# Fitting a helical minibinder to an MpsC family protein

A β-sheet that mixes oily side chains with charged ones poses an awkward chemical problem: a binder must cover the nonpolar patches without stripping water from charges it cannot pair. Here the sheet belongs to a Na-translocating system protein of the MpsC family, from Bacillaceae, and an 81-residue minibinder meets it with two helices and an N-terminal loop. All structures and binding effects described here come from computation rather than experiment.

Target sequence: MPEEIYSCEINDRTLLVIRNGILVRIEKELIRLGNGDLLKRVKRNLEKGFLHNNSQFEANLNKQIIESFVDWDFDLDKSVILFILNPTEPNKHSFKQIDIE

Starting binder: MAAKFLSLDQLEFAYETLRRLQNNYDDAYDRAQERVKDADSDEGKREEAEKGAEEIREIARLYLETLKAIEELIEEMADDD

Predicted starting complex, target first:
């Protein structure tokens, strides 16, 4: 769980989310031992599923997330998420965002 | 939903990180265009490839617009200092 989450709508089609404090102790050890590329692949697979599960966040925005992109900077212990939004009302089967509260 | 304004450091982090993702989309667009050329002998494959390339182009356009907007915010915040 990240220590801090910030978000900003850059325009009516995109939402930028920044998370600080994204690494727990075991993940920091994996990176120190040279497994950063593996950890990023694991995180991308897990986060892609979770980032698309965002029903409460979409309800608060009154917009549907139709695509999301995530990347991590392990040196800074941060990540960025860029959500691409549908500017019309949310779809019933929209992607859902986890941990948006 | 109102979002908090980001700090200058956060905007700079986002800008640099998103630039790396844009390169990935440029590469994917080039590969999608090659599939359109390679599918010339199969009308079904060509139409599907063209649709995919259009979707990638729209997403790349949104990234470019987002990068410009972030850059403008960085300049505005730097001028306030």
């Amino acid at each position: 769980m990240p220590e801090e989450i910030y978000s900003c709508e850059i325009n009516d089609r995109t939402l930028l989310v920044i998370r600080n404090g994204i690494l727990v102790r075991i993940e920091k050890e994996l990176i120190r031992l040279g497994n950063g590329d593996l950890l990023k692949r694991v995180k991308r697979n897990l986060e892609k599923g979770f980032l698309h599960n965002n029903s409460q966040f979409e309800a608060n925005l009154n917009k549907q997330i139709i695509e999301s992109f995530v990347d991590w900077d392990f040196d800074l212990d941060k990540s960025v998420i860029l959500f691409i939004l549908n500017p019309t009302e949310p779809n019933k089967h929209s992607f859902k965002q986890i941990d948006i509260e | 939903m109102a979002a908090k304004f980001l700090s200058l450091d956060q905007l700079e982090f986002a800008y640099e990180t998103l630039r790396r993702l844009q390169n990935n989309y440029d590469d994917a667009y080039d590969r999608a265009q090659e599939r359109v050329k390679d599918a010339d002998s199969d009308e079904g494959k060509r139409e599907e490839a063209e649709k995919g390339a259009e979707e990638i182009r729209e997403i790349a356009r949104l990234y470019l617009e987002t990068l410009k907007a972030i850059e403008e915010l960085i300049e505005e915040m730097a001028d306030d200092d």

Each variant is built on the incumbent, the best design so far, and compared with it. Swaps are always in the binder, and target residues are identified as such.

## The N-terminal loop and the helix faces

What happens when A3S in the loop is paired with A14G in helix 1? The variant underperforms in silico. A3 only grazes the target's S7 and C8, while A14 rests on target L16. The new binder cannot be placed reliably, so its contacts are unknown. Glycine removes a methyl group and tends to loosen helices, which makes A14G a plausible cause.

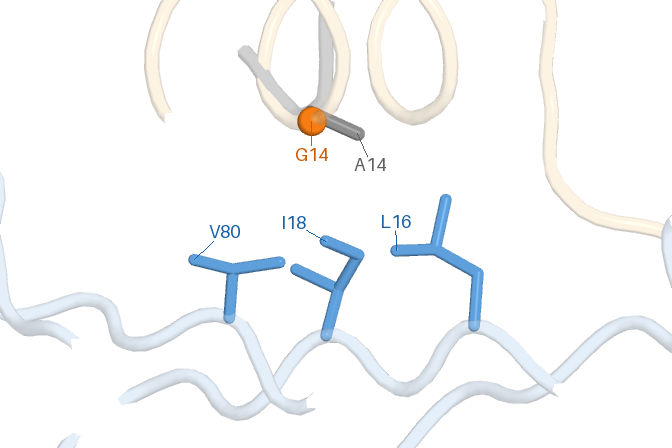
A14G is shown near target L16, I18 and V80, with the old side chain gray, the new one orange and target residues blue. Only one of the repeated predictions is pictured each time, with dashes for its possible hydrogen bonds; the text follows the consensus of the predictions, so the two can differ.

How does L6I in the loop fare alongside A69V in helix 2? The pair gives a poorer predicted binder. L6 lies against the target's Y6, C8 and L16, and A69 just reaches target I10. Both replacements branch close to the backbone and may fit awkwardly, but no dependable model of the complex emerges to show how.

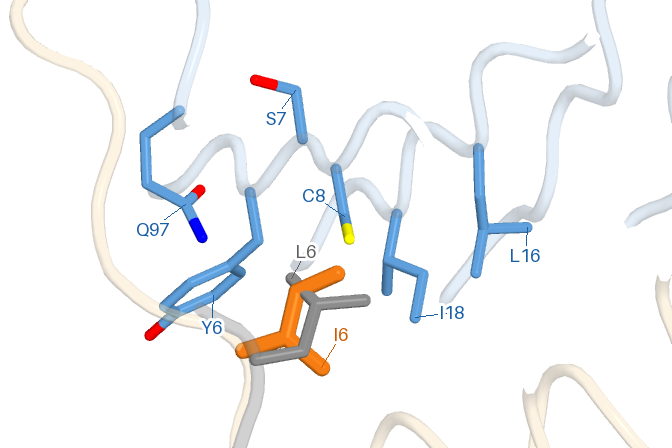
L6I is shown among target residues including Y6, C8 and L16.

What do two polar swaps in helix 2, L62Q and A69S, do? They weaken predicted binding. L62 sits against the target's R13 and I84, where a nonpolar side chain can cover both the isoleucine and the arginine's hydrocarbon stem. Glutamine may be costly to bury there, although the variant's position is uncertain and the serine could contribute.

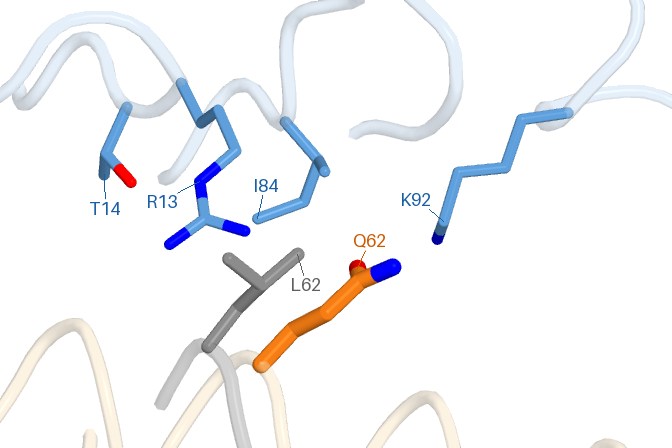
L62Q appears with target R13, T14, I84 and K92.

What if helix 1 takes A14V and L18Q? This variant underperforms the incumbent in silico. A14 and L18 originally meet the target's L16 and L82, respectively, and no trustworthy arrangement replaces those contacts. Valine may crowd the first leucine, or glutamine may be too polar for the second.

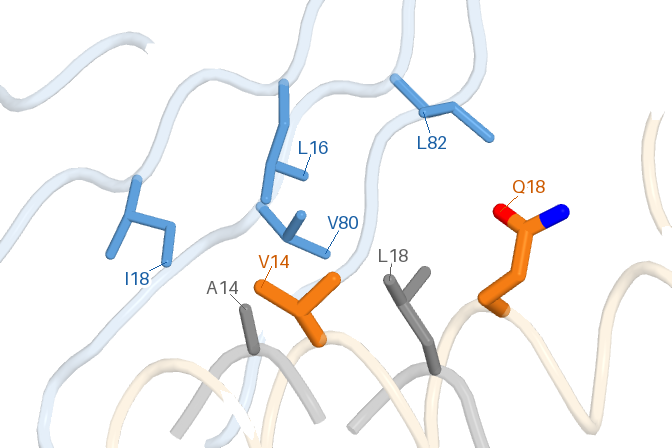
A14V and L18Q are drawn with target L16, I18, V80 and L82.

Does it matter if a leucine in each helix becomes isoleucine, through L21I and L62I? It does: the result is a poorer predicted binder. L21 leans on target D71, and L62 on target R13 and I84. The swaps preserve size and oiliness, which points to shape, but without a credible complex neither can be singled out.

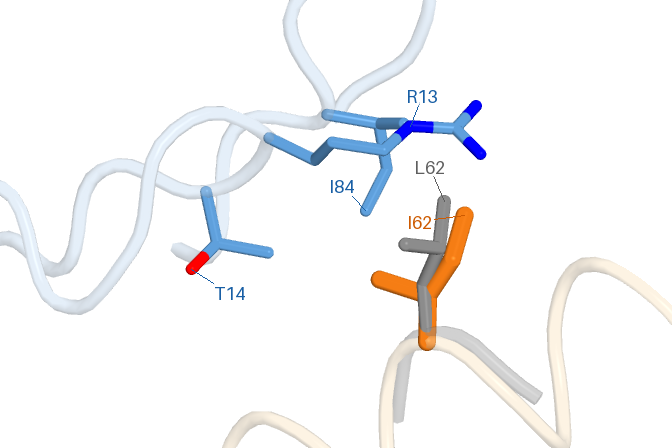
L62I is shown beside target R13, T14 and I84.

How does the design respond to A14L in helix 1 with L73I in helix 2? It underperforms in silico, and its placement is unresolved. L73 makes only glancing contact with target I10, whereas A14 directly faces target L16. Leucine may be too large for a space that holds a methyl group, though the effects are not separated.

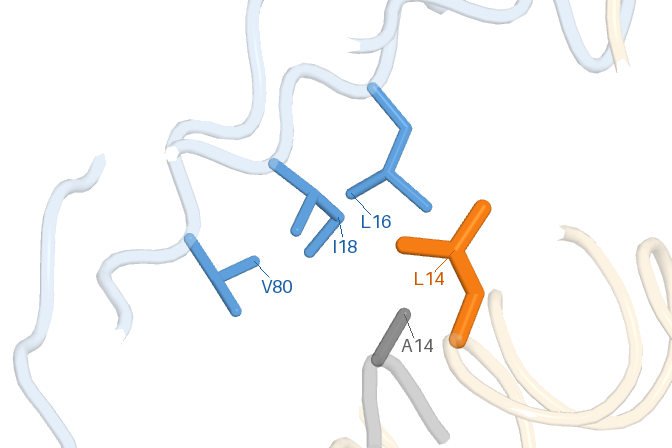
A14L appears near target L16, I18 and V80.

What comes of pairing the loop swap A3S with K51D in helix 2? Predicted binding is about the same, so the starting design remains the incumbent. Where alanine brushes the target's S7 and C8, serine brushes only the latter, and position 51 has no lasting contact with either charge. Since A3S seems tolerated, A14G becomes the likelier cause of the first variant's decline.

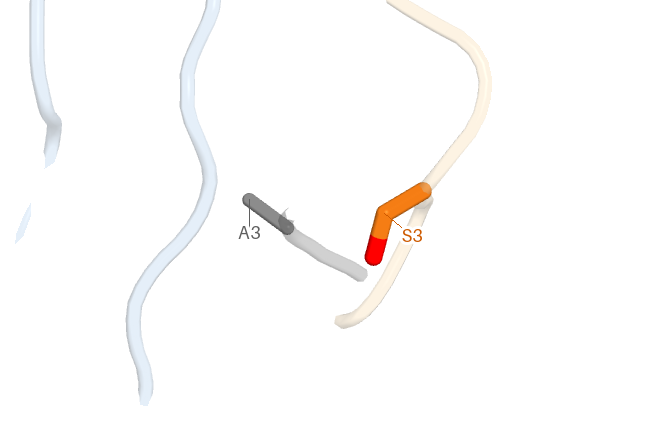
A3S is shown with the old binder laid onto the new pose and no target residue close enough to draw.

## Around the target's R13 and the binder's loop

What does L62I in helix 2 do alone? It outperforms the starting design in silico and becomes the incumbent. Isoleucine keeps leucine's partners, target R13 and I84, but the binder shifts and its T66 gains a hydrogen bond to target N11. The different branching may seat the helix more favorably. This also implicates L21I, alone or in combination, in the earlier double swap's decline.

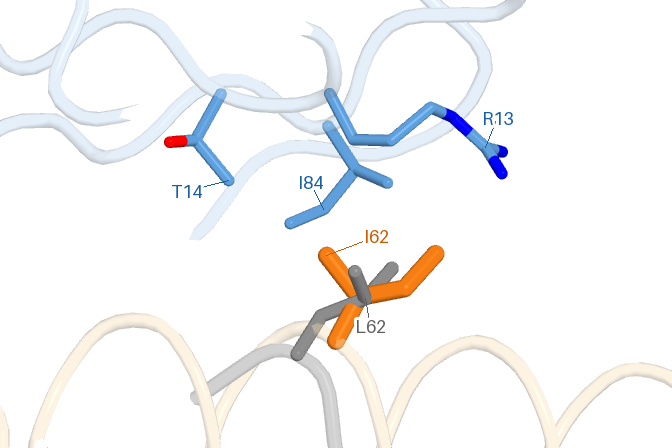
The single swap L62I is drawn with target R13, T14 and I84.

How do K4A and F5Y in the loop affect this incumbent? They make it a poorer predicted binder. K4, whose backbone bonds to target S7 in the starting design, now has no regular partner, and alanine finds none either. Y5 skims target Y6, where F5 has no stable contact. The binder moves, taking I62 off target R13 and T66 off target I10. That lost packing may outweigh any relief from separating the binder's R61 from the similarly charged target R13.

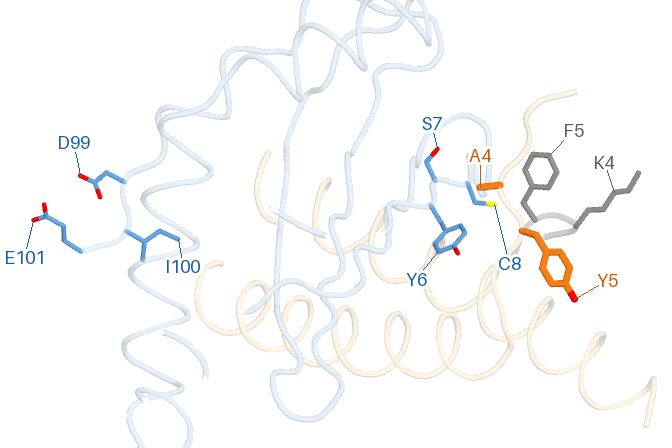
K4A and F5Y appear with target residues including Y6, S7 and C8.

## The middle of the sheet

What follows from R20E in helix 1 and T66M in helix 2? The variant underperforms by a wide margin in silico, with no reliable bound arrangement. R20 has no consistent target contact, but T66 nestles among the target's I10, T14 and L82 and hydrogen-bonds to its N11. Methionine is longer and lacks the hydroxyl, a plausible cause, although the charge reversal may also matter.

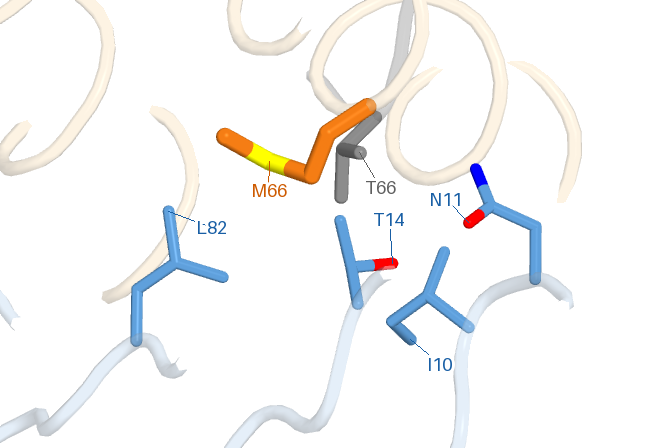
T66M is shown with target I10, N11, T14 and L82.

What about M1S at the N-terminus with L18W in helix 1? This is a far poorer predicted binder. M1 has no settled partner in the incumbent, while L18 fits against the target's V80 and L82. Tryptophan's double ring could wedge the surfaces apart, but the modelled complex is too uncertain to confirm it.

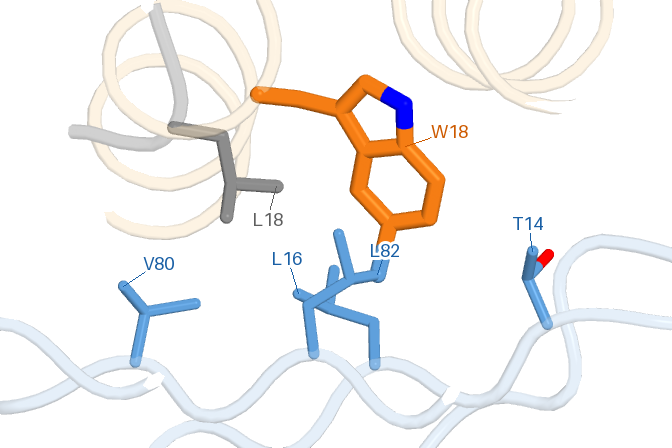
L18W is drawn near target T14, L16, V80 and L82.

Where do A14I and T66Q, one in each helix, leave the design? It falls far behind the incumbent in silico and cannot be positioned with confidence. Both swaps enlarge compact contact residues: A14 against target L16, and T66 amid target I10, N11, T14 and L82. Glutamine can still form hydrogen bonds, but its extra reach may misplace them, and either swap could cause crowding.

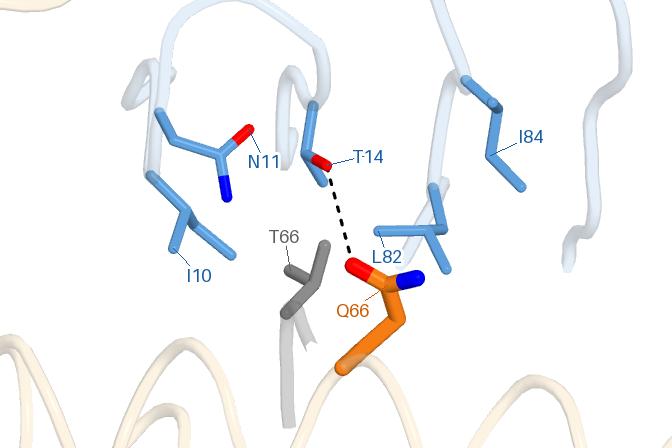
T66Q appears among target I10, N11, T14, L82 and I84.

What is the effect of A2V in the loop with I62G in helix 2? Predicted binding drops sharply. A2 lightly touches the target's C8 and E9, while I62 covers target R13 and I84. No clear binding mode remains. Glycine deletes that cover and may destabilize the helix, making it the stronger suspect.

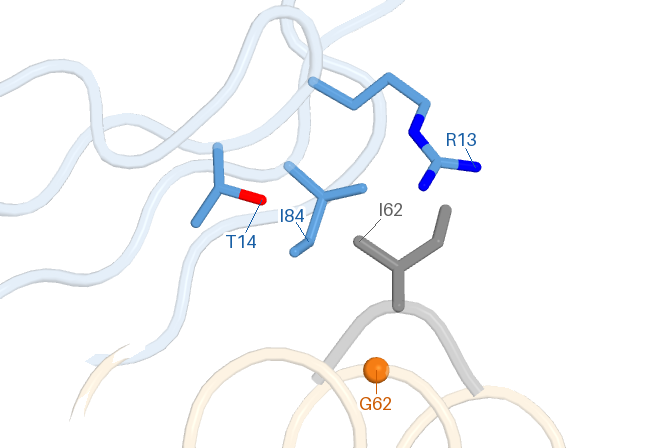
I62G is shown beside target R13, T14 and I84.

## Along the strand that carries the target's F69

How do the neighboring helix 1 swaps N24R and Y25F fare? They yield a better predicted binder, and both are carried forward. N24 has no persistent contact, whereas R24 reaches the target's terminal I100 and E101. F25 keeps tyrosine's contact with target F69 and adds target I100, while T66 regains a hydrogen bond to target T14 seen in the starting design. The wider contact may explain the gain, but neither swap can claim it alone.

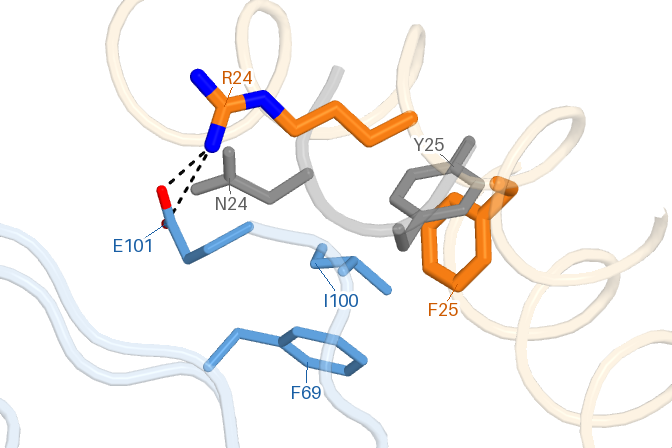
N24R and Y25F are drawn with target F69, I100 and E101.

What happens with T17M in helix 1 and E55Y in helix 2? The variant outperforms the incumbent in silico and replaces it. M17 retains threonine's contacts with target D71 and V80 and extends to target W72 and D73. E55 only skirts target K96, but Y55 lies against target E67 and hydrogen-bonds to it. Longer reach and a hydrogen-bond donor beside an acid could both help. Elsewhere, M1 picks up target E9 and Q10 loses target Y6.

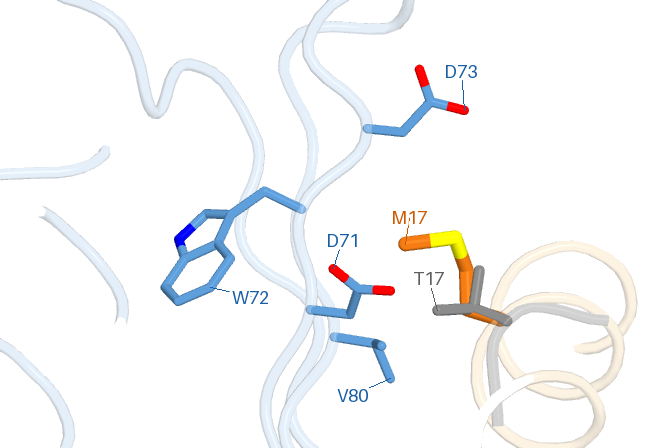
T17M appears with target D71, W72, D73 and V80.

What do E50K and Y63N in helix 2 change? The variant is roughly level in silico, so the incumbent stays. Position 50 has no steady partner either way. Y63 contacts target F69 and L82, and asparagine keeps only the leucine. M1 and I59 lose target E9 and E67, respectively, and L18 trades target V80 for target L16. R20 gains a salt bridge to target D73 but approaches the positive target K40. These changes may cancel, though the contacts give no clear explanation.

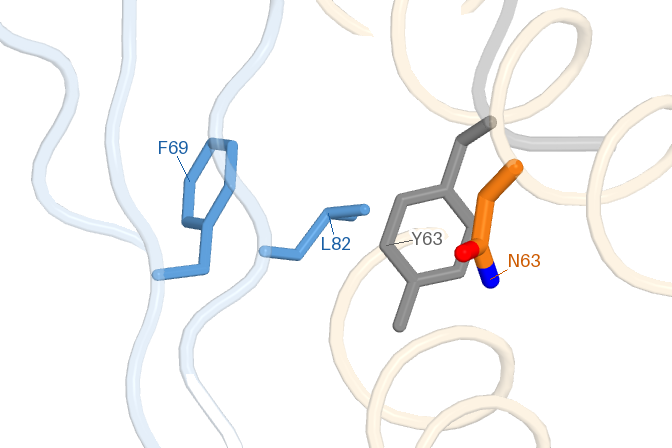
Y63N is shown with target F69 and L82.

## The interface as a whole

The best design carries T17M, N24R, Y25F, E55Y and L62I. It is a far better predicted binder than the starting design, and its interface is modelled with confidence.

Final binder: MAAKFLSLDQLEFAYEMLRRLQNRFDDAYDRAQERVKDADSDEGKREEAEKGAEYIREIARIYLETLKAIEELIEEMADDD

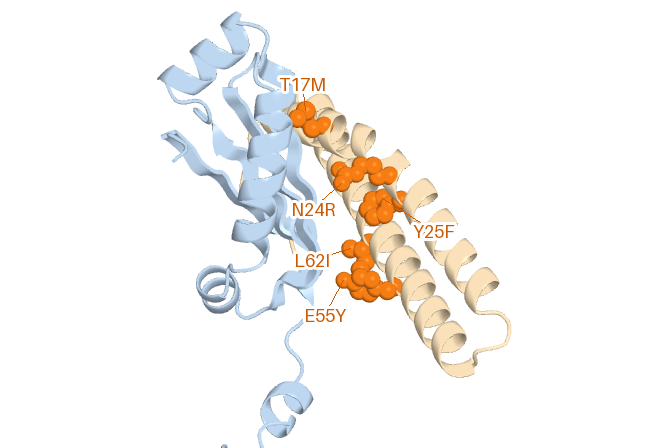
The final complex shows the target in pale blue and the binder in pale orange, with side chains that differ from the start as orange spheres.

The predictions favor a closely fitted nonpolar face. The binder's L6, F13 and L18 cover the target's L16, I18, V80 and L82, while F25 and I59 meet target F69. Y63 joins them, but its ring appears dispensable. Isoleucine at position 62, against target R13 and I84, is the only gain traced to a single swap.

Around that face, the models favor matched polar groups: compact T66 bonding to target N11 and T14, E58 pairing with target R13, and Y55 bonding to target E67. Flexible M17 spans target D71 to D73. The M17 and Y55 swaps are supported only as a pair, as are R24 and F25. R24 deserves caution, because in the final model it lacks its contacts with the target's tail and lies near the positive target R44.

The predictions lean against replacing A14 with glycine or anything bulkier, making L18 polar or very large, putting glutamine or glycine at position 62, and lengthening T66. Isoleucine at positions 6 and 21 also looks unfavorable, as does K4A with F5Y. All these warnings rest on paired swaps, but together they suggest matching size and shape closely in the middle of the sheet and seeking new contacts toward its edge.